The target is a Lactococcin 972 family bacteriocin from Lactococcus.

Target sequence: MKTKTLLLTLSAATLLATGGLAAKAAEPSEGTWNYGYNFSSAYSNYHHGSKTHSATVKNNNTGRDDSDTQDAGVWAKALVGRNITEKCSFYYNYW

Starting nanobody (VHH), numbered sequentially along the chain: EVQLVESGGGVVQPGGSLRLSCAASGFTVRDQTMYWYRQAAGIERELIARIRASGLTYYVDSVKGRFTISRDNSENTMYLQMNSLRAEDTGLYYCAKQALGEVNSREFIWGQGTLVTVSS

Co-folded model of the target and the binder:
Amino acid sequence: MKTKTLLLTLSAATLLATGGLAAKAAEPSEGTWNYGYNFSSAYSNYHHGSKTHSATVKNNNTGRDDSDTQDAGVWAKALVGRNITEKCSFYYNYW
Amino acid sequence: EVQLVESGGGVVQPGGSLRLSCAASGFTVRDQTMYWYRQAAGIERELIARIRASGLTYYVDSVKGRFTISRDNSENTMYLQMNSLRAEDTGLYYCAKQALGEVNSREFIWGQGTLVTVSS
């Protein structure tokens, strides 16, 4: 989890460096959403305390996606492989 | 370009079984998370099962133990085996995948649906 000070400092540089990602990484009004890159993968993790929910990540270069759906109170965790030059899109849902 | 075609629906007695098929074109079933939804008259489509690219599955409580989602990657087809069918399982069954456009998109690509009627 990033602090507000860290987000503000990284937001300017991060928005420029991660343009598409920053534009697509809106904070949800409910639940907790963590997403990003590891060395060889991309992840989307989402938790909702009271609703069925999902987390999704797609490798835009290969077309592979992964989505995890969980009952209230259980972390949904999605993961796809990617090379460091490959871009991914990140999603969550609840209902 | 992406198409999903459901088949295998029909009329069956309570306690019976049906196997639905979802033939996919325009993408590889193995590479995608795919879903089965159903729609009874007068209500919204509801998620009933999902299979991840890894092969891991999810089922809603109302179908756990009765329905099994699977796929045949050589035929590029997803299946739903439905056992111990009940009257409340009657509805139009759709296979689907997420369109995955913008962040938080809930847009899906749907098949035309196949009708399942459970009646004595």

All structures and effects on binding described here were predicted by computation, not measured in a laboratory.

## Variant 1: T33H and N104I

Pairing T33H in CDR1 with N104I in CDR3 had a negative predicted effect relative to the starting design. The binder's T33 had hydrogen-bonded to target D65 and S67 and rested against S67, whereas N104 only grazed target Y91. The variant could not be placed reliably, so crowding by the larger histidine is only a possible explanation.

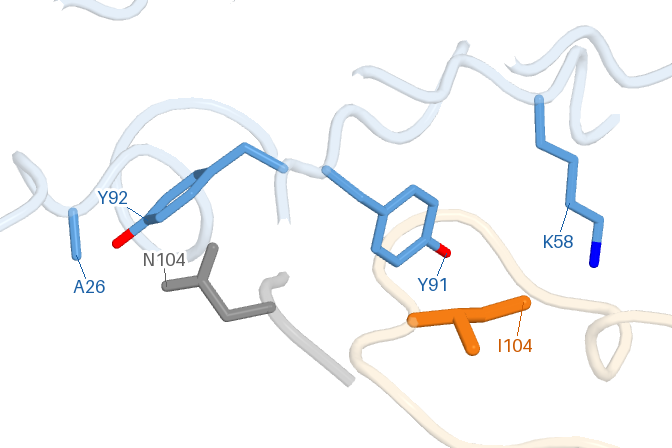
N104I overlaid on the earlier pose, with the old side chain gray, the new one orange and target A26, K58, Y91 and Y92 blue. Each close-up shows one of several predicted models, with close polar atoms joined by dashes; a bond that most other predictions lack is treated as absent in the text.

## Variant 2: R106Y

For R106Y in CDR3, the predicted effect was negative. The arginine had lain against target N93, hydrogen-bonding to it and to the backbone of target Y94. No dependable pose emerged with tyrosine, whose rigid ring may be unable to reproduce those bonds.

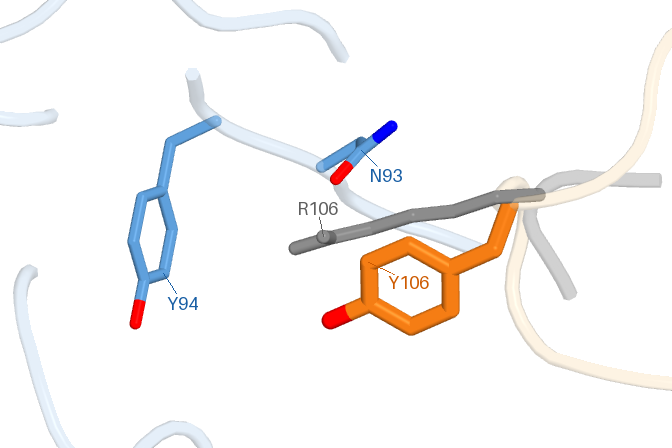
R106Y beside target N93 and Y94.

## Variant 3: R52Y and V103W

R52Y in CDR2 and V103W in CDR3 together had a negative predicted effect. The binder's R52 had formed salt bridges with target D66 and D68 and hydrogen bonds to the target backbone at S67 and K77, while V103 leaned on target K24. Losing the positive charge was plausibly costly, although the new pose was uncertain and the bulky tryptophan may have contributed.

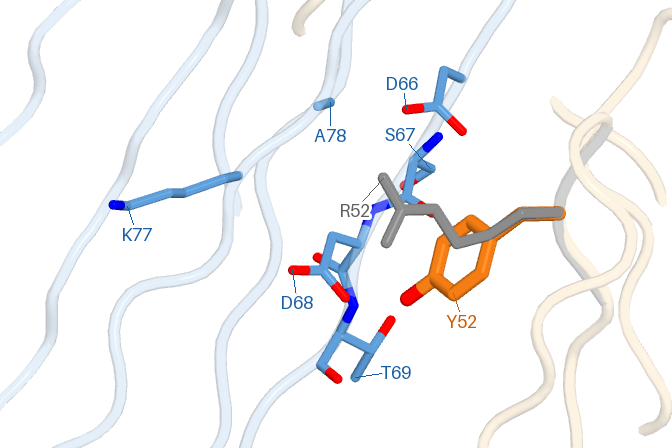
R52Y overlaid on the earlier pose, near target D66, S67, D68 and K77.

## Variant 4: A53L

The predicted effect of A53L in CDR2 was strongly positive, and this variant became the running best. Alanine had hardly reached target R64, D65 and D66, but leucine packed against them and against target V80. The pose shifted, breaking the hydrogen bonds from binder Y35 and Q98 to target S67 and T56, and the salt bridge from binder R50 to target D68. Filling the space beside a valine and an arginine's hydrocarbon stem apparently outweighed those losses.

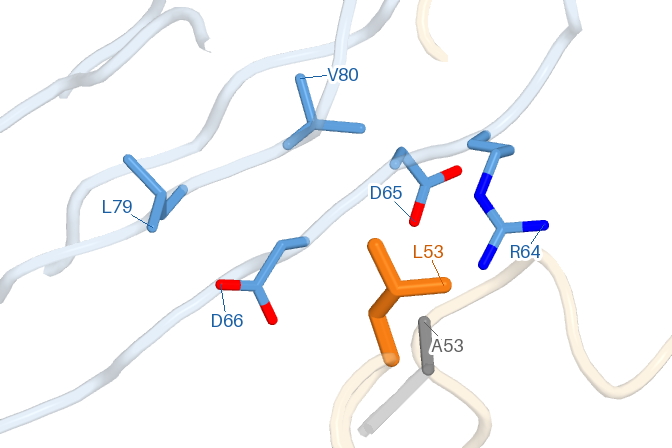
A53L near target R64, D65, D66 and V80, with the old binder overlaid on the new pose.

## Variant 5: R30S and Q32H

R30S and Q32H, both in CDR1, had a positive predicted effect and were carried forward. Binder position 30 made no lasting contact before or after. At position 32, histidine stayed against target D65 and hydrogen-bonded to it, replacing glutamine's bond to the backbone of target G63. The binder also moved, and its L53 backbone gained a hydrogen bond to target D66. These bonds may explain the gain, but neither change was tried alone.

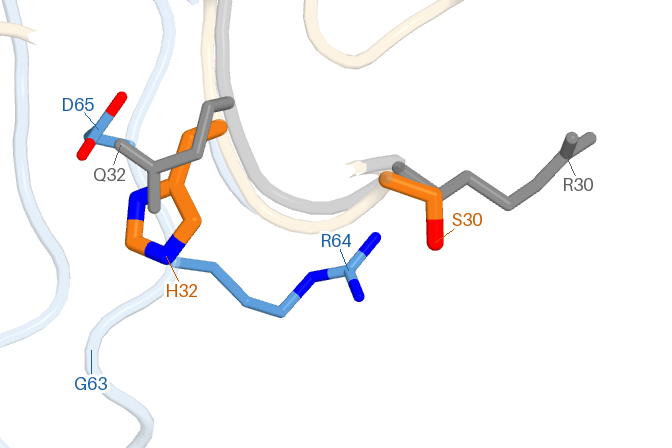
Q32H and R30S with target G63, R64 and D65.

## Variant 6: R52H and Q98H

With R52H in CDR2 and Q98H in CDR3, the predicted effect was negative. The binder's H52 hydrogen-bonded to target D66 and the S67 backbone, but the salt bridges to target D66 and D68 were gone. Its H98 gained packing and a hydrogen bond at target S67, and its T33 and R50 also added contacts. These additions seemingly could not replace arginine's charge pairing.

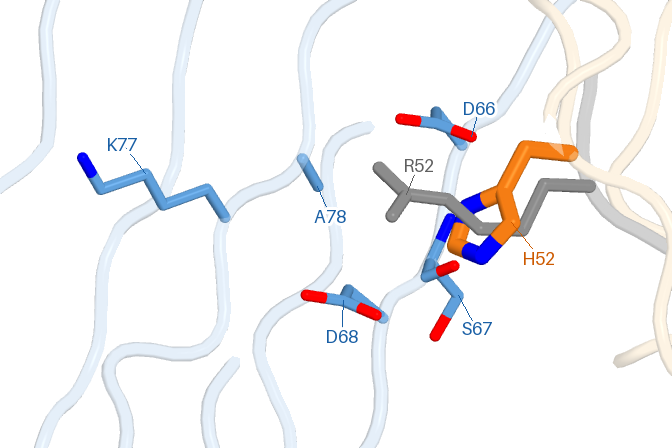
R52H among target D66, S67, D68 and K77.

## Variant 7: D31P and E102S

Combining D31P in CDR1 with E102S in CDR3 gave a strongly negative predicted effect. Proline kept the packing against target R64 and the backbone hydrogen bond with target D65, but lost aspartate's salt bridge to R64. The bond from binder L53 to target D66 also disappeared. Since binder E102 had only brushed target A23, D31P is the likelier cause.

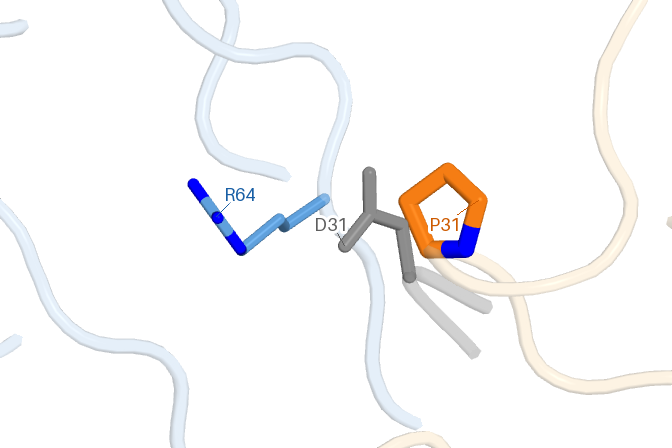
D31P beside target R64.

## Variant 8: D31R and R52Y

The predicted effect of D31R in CDR1 with R52Y in CDR2 was strongly negative. The changes removed the binder's charged partners for target R64, D66 and D68, and no trustworthy pose was found. Broken charge complementarity is a reasonable explanation, though each change's share is unknown.

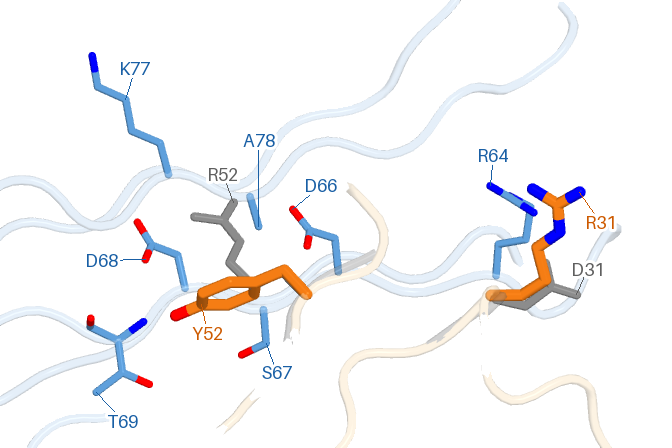
R52Y and D31R overlaid on the earlier pose, near target R64, D66, S67 and D68.

## Variant 9: E102G and N104P

In CDR3, E102G and N104P had a neutral predicted effect, leaving the running best in place. Faint contacts with target A23 and Y91 vanished and the pose shifted. That the loop accepted flexible glycine and rigid proline suggests the original side chains contributed little.

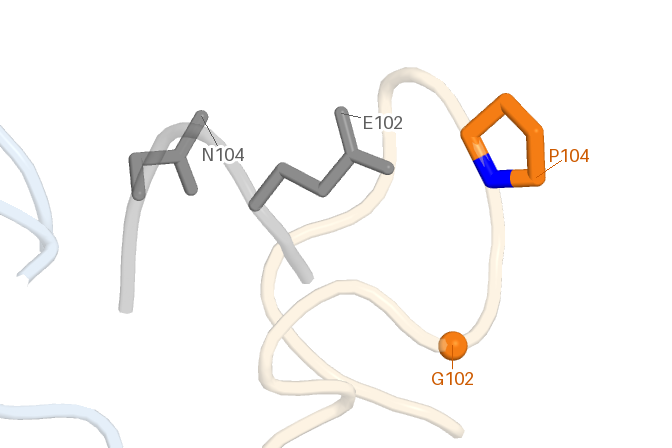
N104P and E102G, with the old binder overlaid on the new pose and no target residue near enough to draw.

## Variant 10: H32K and V103H

H32K in CDR1 and V103H in CDR3 had no appreciable predicted effect and were not kept. Lysine formed a salt bridge with target D65 and a hydrogen bond to the backbone of target G63, while binder position 103 lost its light touch on target L15 and L16. In the shifted pose, binder L53 gained packing against target R64 but lost its bond to target D66. Gains and losses may have cancelled.

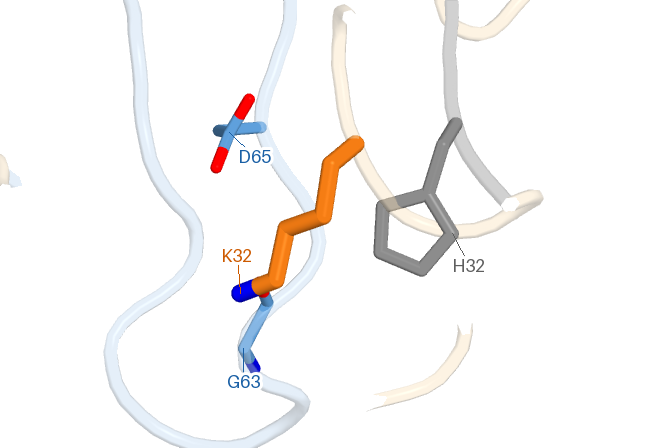
H32K beside target G63 and D65.

## Variant 11: V103W and N104D

For V103W and N104D in CDR3, the predicted effect was neutral, so the running best stood. Although the pose moved, tryptophan only skimmed target T14 and L15, and aspartate found no stable partner. Extra bulk probably offers little where it stays unburied.

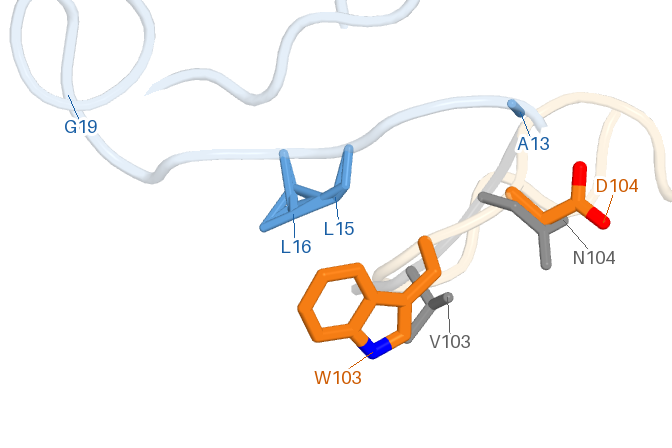
V103W and N104D with target A13, L15, L16 and G19.

## Variant 12: R52I and G101D

R52I in CDR2 together with G101D in CDR3 produced a strongly negative predicted effect. Isoleucine scarcely reached target D66 and S67 and made none of arginine's salt bridges or hydrogen bonds. The binder's D101 preserved glycine's backbone bond to target Y91, which points to the nonpolar residue facing an acidic patch as the more probable cause.

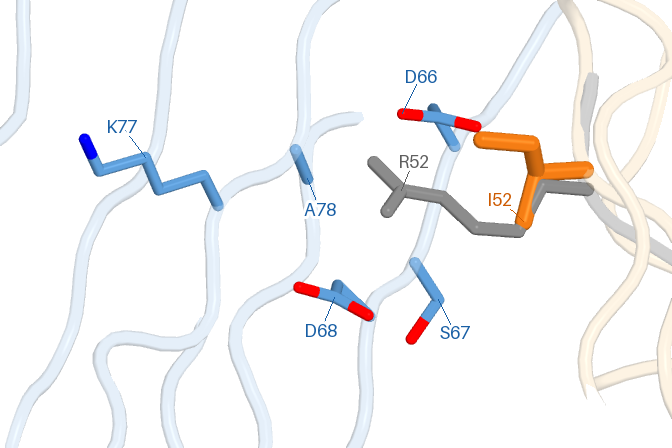
R52I among target D66, S67, D68 and K77.

## Variant 13: Q98D and G101T

The CDR3 changes Q98D and G101T had a positive predicted effect and joined the running best. Glutamine had lightly touched target T56 and S67, whereas aspartate sat near the like charge of target D65. Threonine lost glycine's backbone bond to target Y91. As the pose shifted, binder L53 gained packing against target R64, but binder R52 lost its packing against target S67, and binder L100 its backbone bond to target K58. These contacts do not readily explain the improvement.

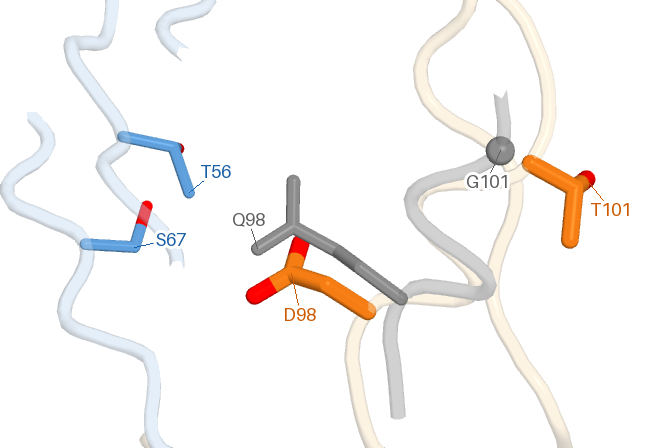
Q98D and G101T with target T56 and S67.

## Variant 14: R50Q

R50Q in CDR2 was neutral in its predicted effect and was not carried forward. A salt bridge with target D68 gave way to hydrogen bonds with target T69 and the S67 backbone. The binder shifted, its Y58 engaging target T69 and D71 while its R52 and L53 lost some contact. The charge at position 50 therefore appeared replaceable.

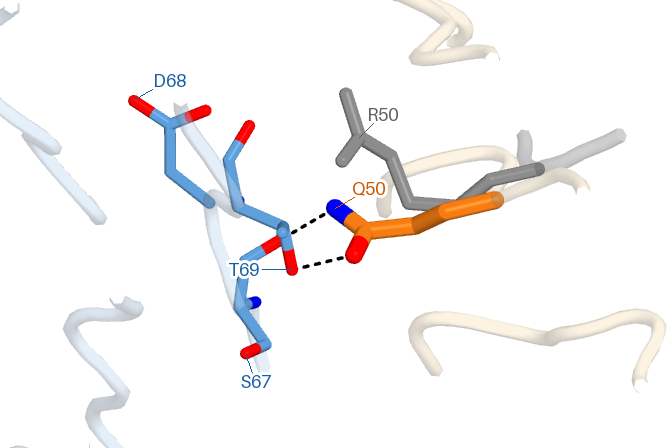
R50Q beside target S67, D68 and T69.

## Variant 15: E102G

On its own, E102G in CDR3 had a negligible predicted effect, and the running best was retained. Glutamate and glycine each made only glancing contact with target Y91, consistent with a position peripheral to the interface.

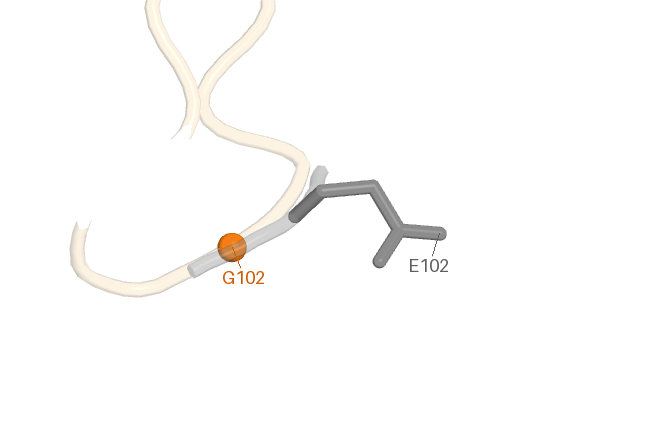
E102G, with the old binder overlaid on the new pose and no target residue near enough to draw.

## Variant 16: D31R and L53D

When D31R in CDR1 accompanied L53D in CDR2, the predicted effect was strongly negative. The binder's R31 gained a hydrogen bond to the backbone of target T62, but put a positive charge beside target R64. Its D53 formed a salt bridge with that arginine, at the cost of leucine's broad packing and backbone bond to target D66. Repulsion and lost packing could both have contributed.

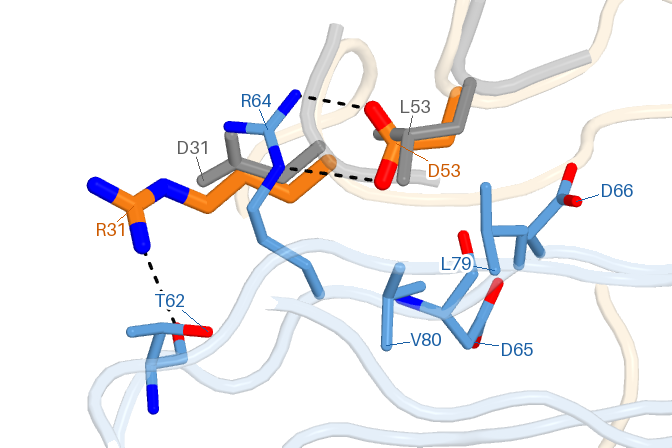
L53D and D31R with target T62, R64, D65, D66 and V80.

## What the predictions favor

The overall best was variant 13, which carried R30S, Q32H, A53L, Q98D and G101T. Their combined predicted effect relative to the start was strongly positive, and the interface was modelled with confidence.

Final sequence: EVQLVESGGGVVQPGGSLRLSCAASGFTVSDHTMYWYRQAAGIERELIARIRLSGLTYYVDSVKGRFTISRDNSENTMYLQMNSLRAEDTGLYYCAKDALTEVNSREFIWGQGTLVTVSS

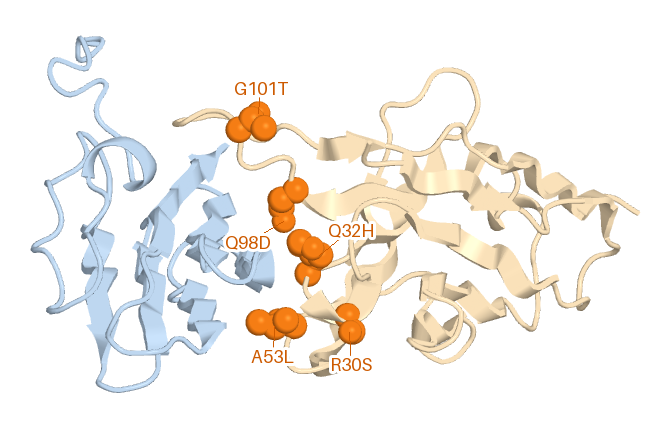
The whole final complex, with the target pale blue, the binder pale orange and side chains that differ from the start as orange spheres.

The predictions favor a binder whose CDR1 and CDR2 match the target strand from R64 to D68 in charge and shape. That means an acidic side chain at binder position 31 facing target R64, an arginine at 52 spanning target D66 and D68, and a leucine-sized hydrophobic residue at 53 reaching target V80. A53L was the only change shown to help on its own.

In support, the models favor a hydrogen-bond donor such as histidine at binder position 32 beside target D65, and a compact threonine at 33 against target S67. In CDR3, binder L100, which was never varied, packed against target T56, K58, D65 and Y91, while binder R106 lay against target N93 and W95. Binder D98 and T101 were favored as a pair, for unclear reasons.

Binder position 50 tolerated glutamine, and 102 to 104 accepted several changes without predicted gain. The changes to avoid are tyrosine at binder position 106 and replacements of binder D31, T33, R52 or L53. Every variant with such a replacement had a negative predicted effect, although each also carried a second change.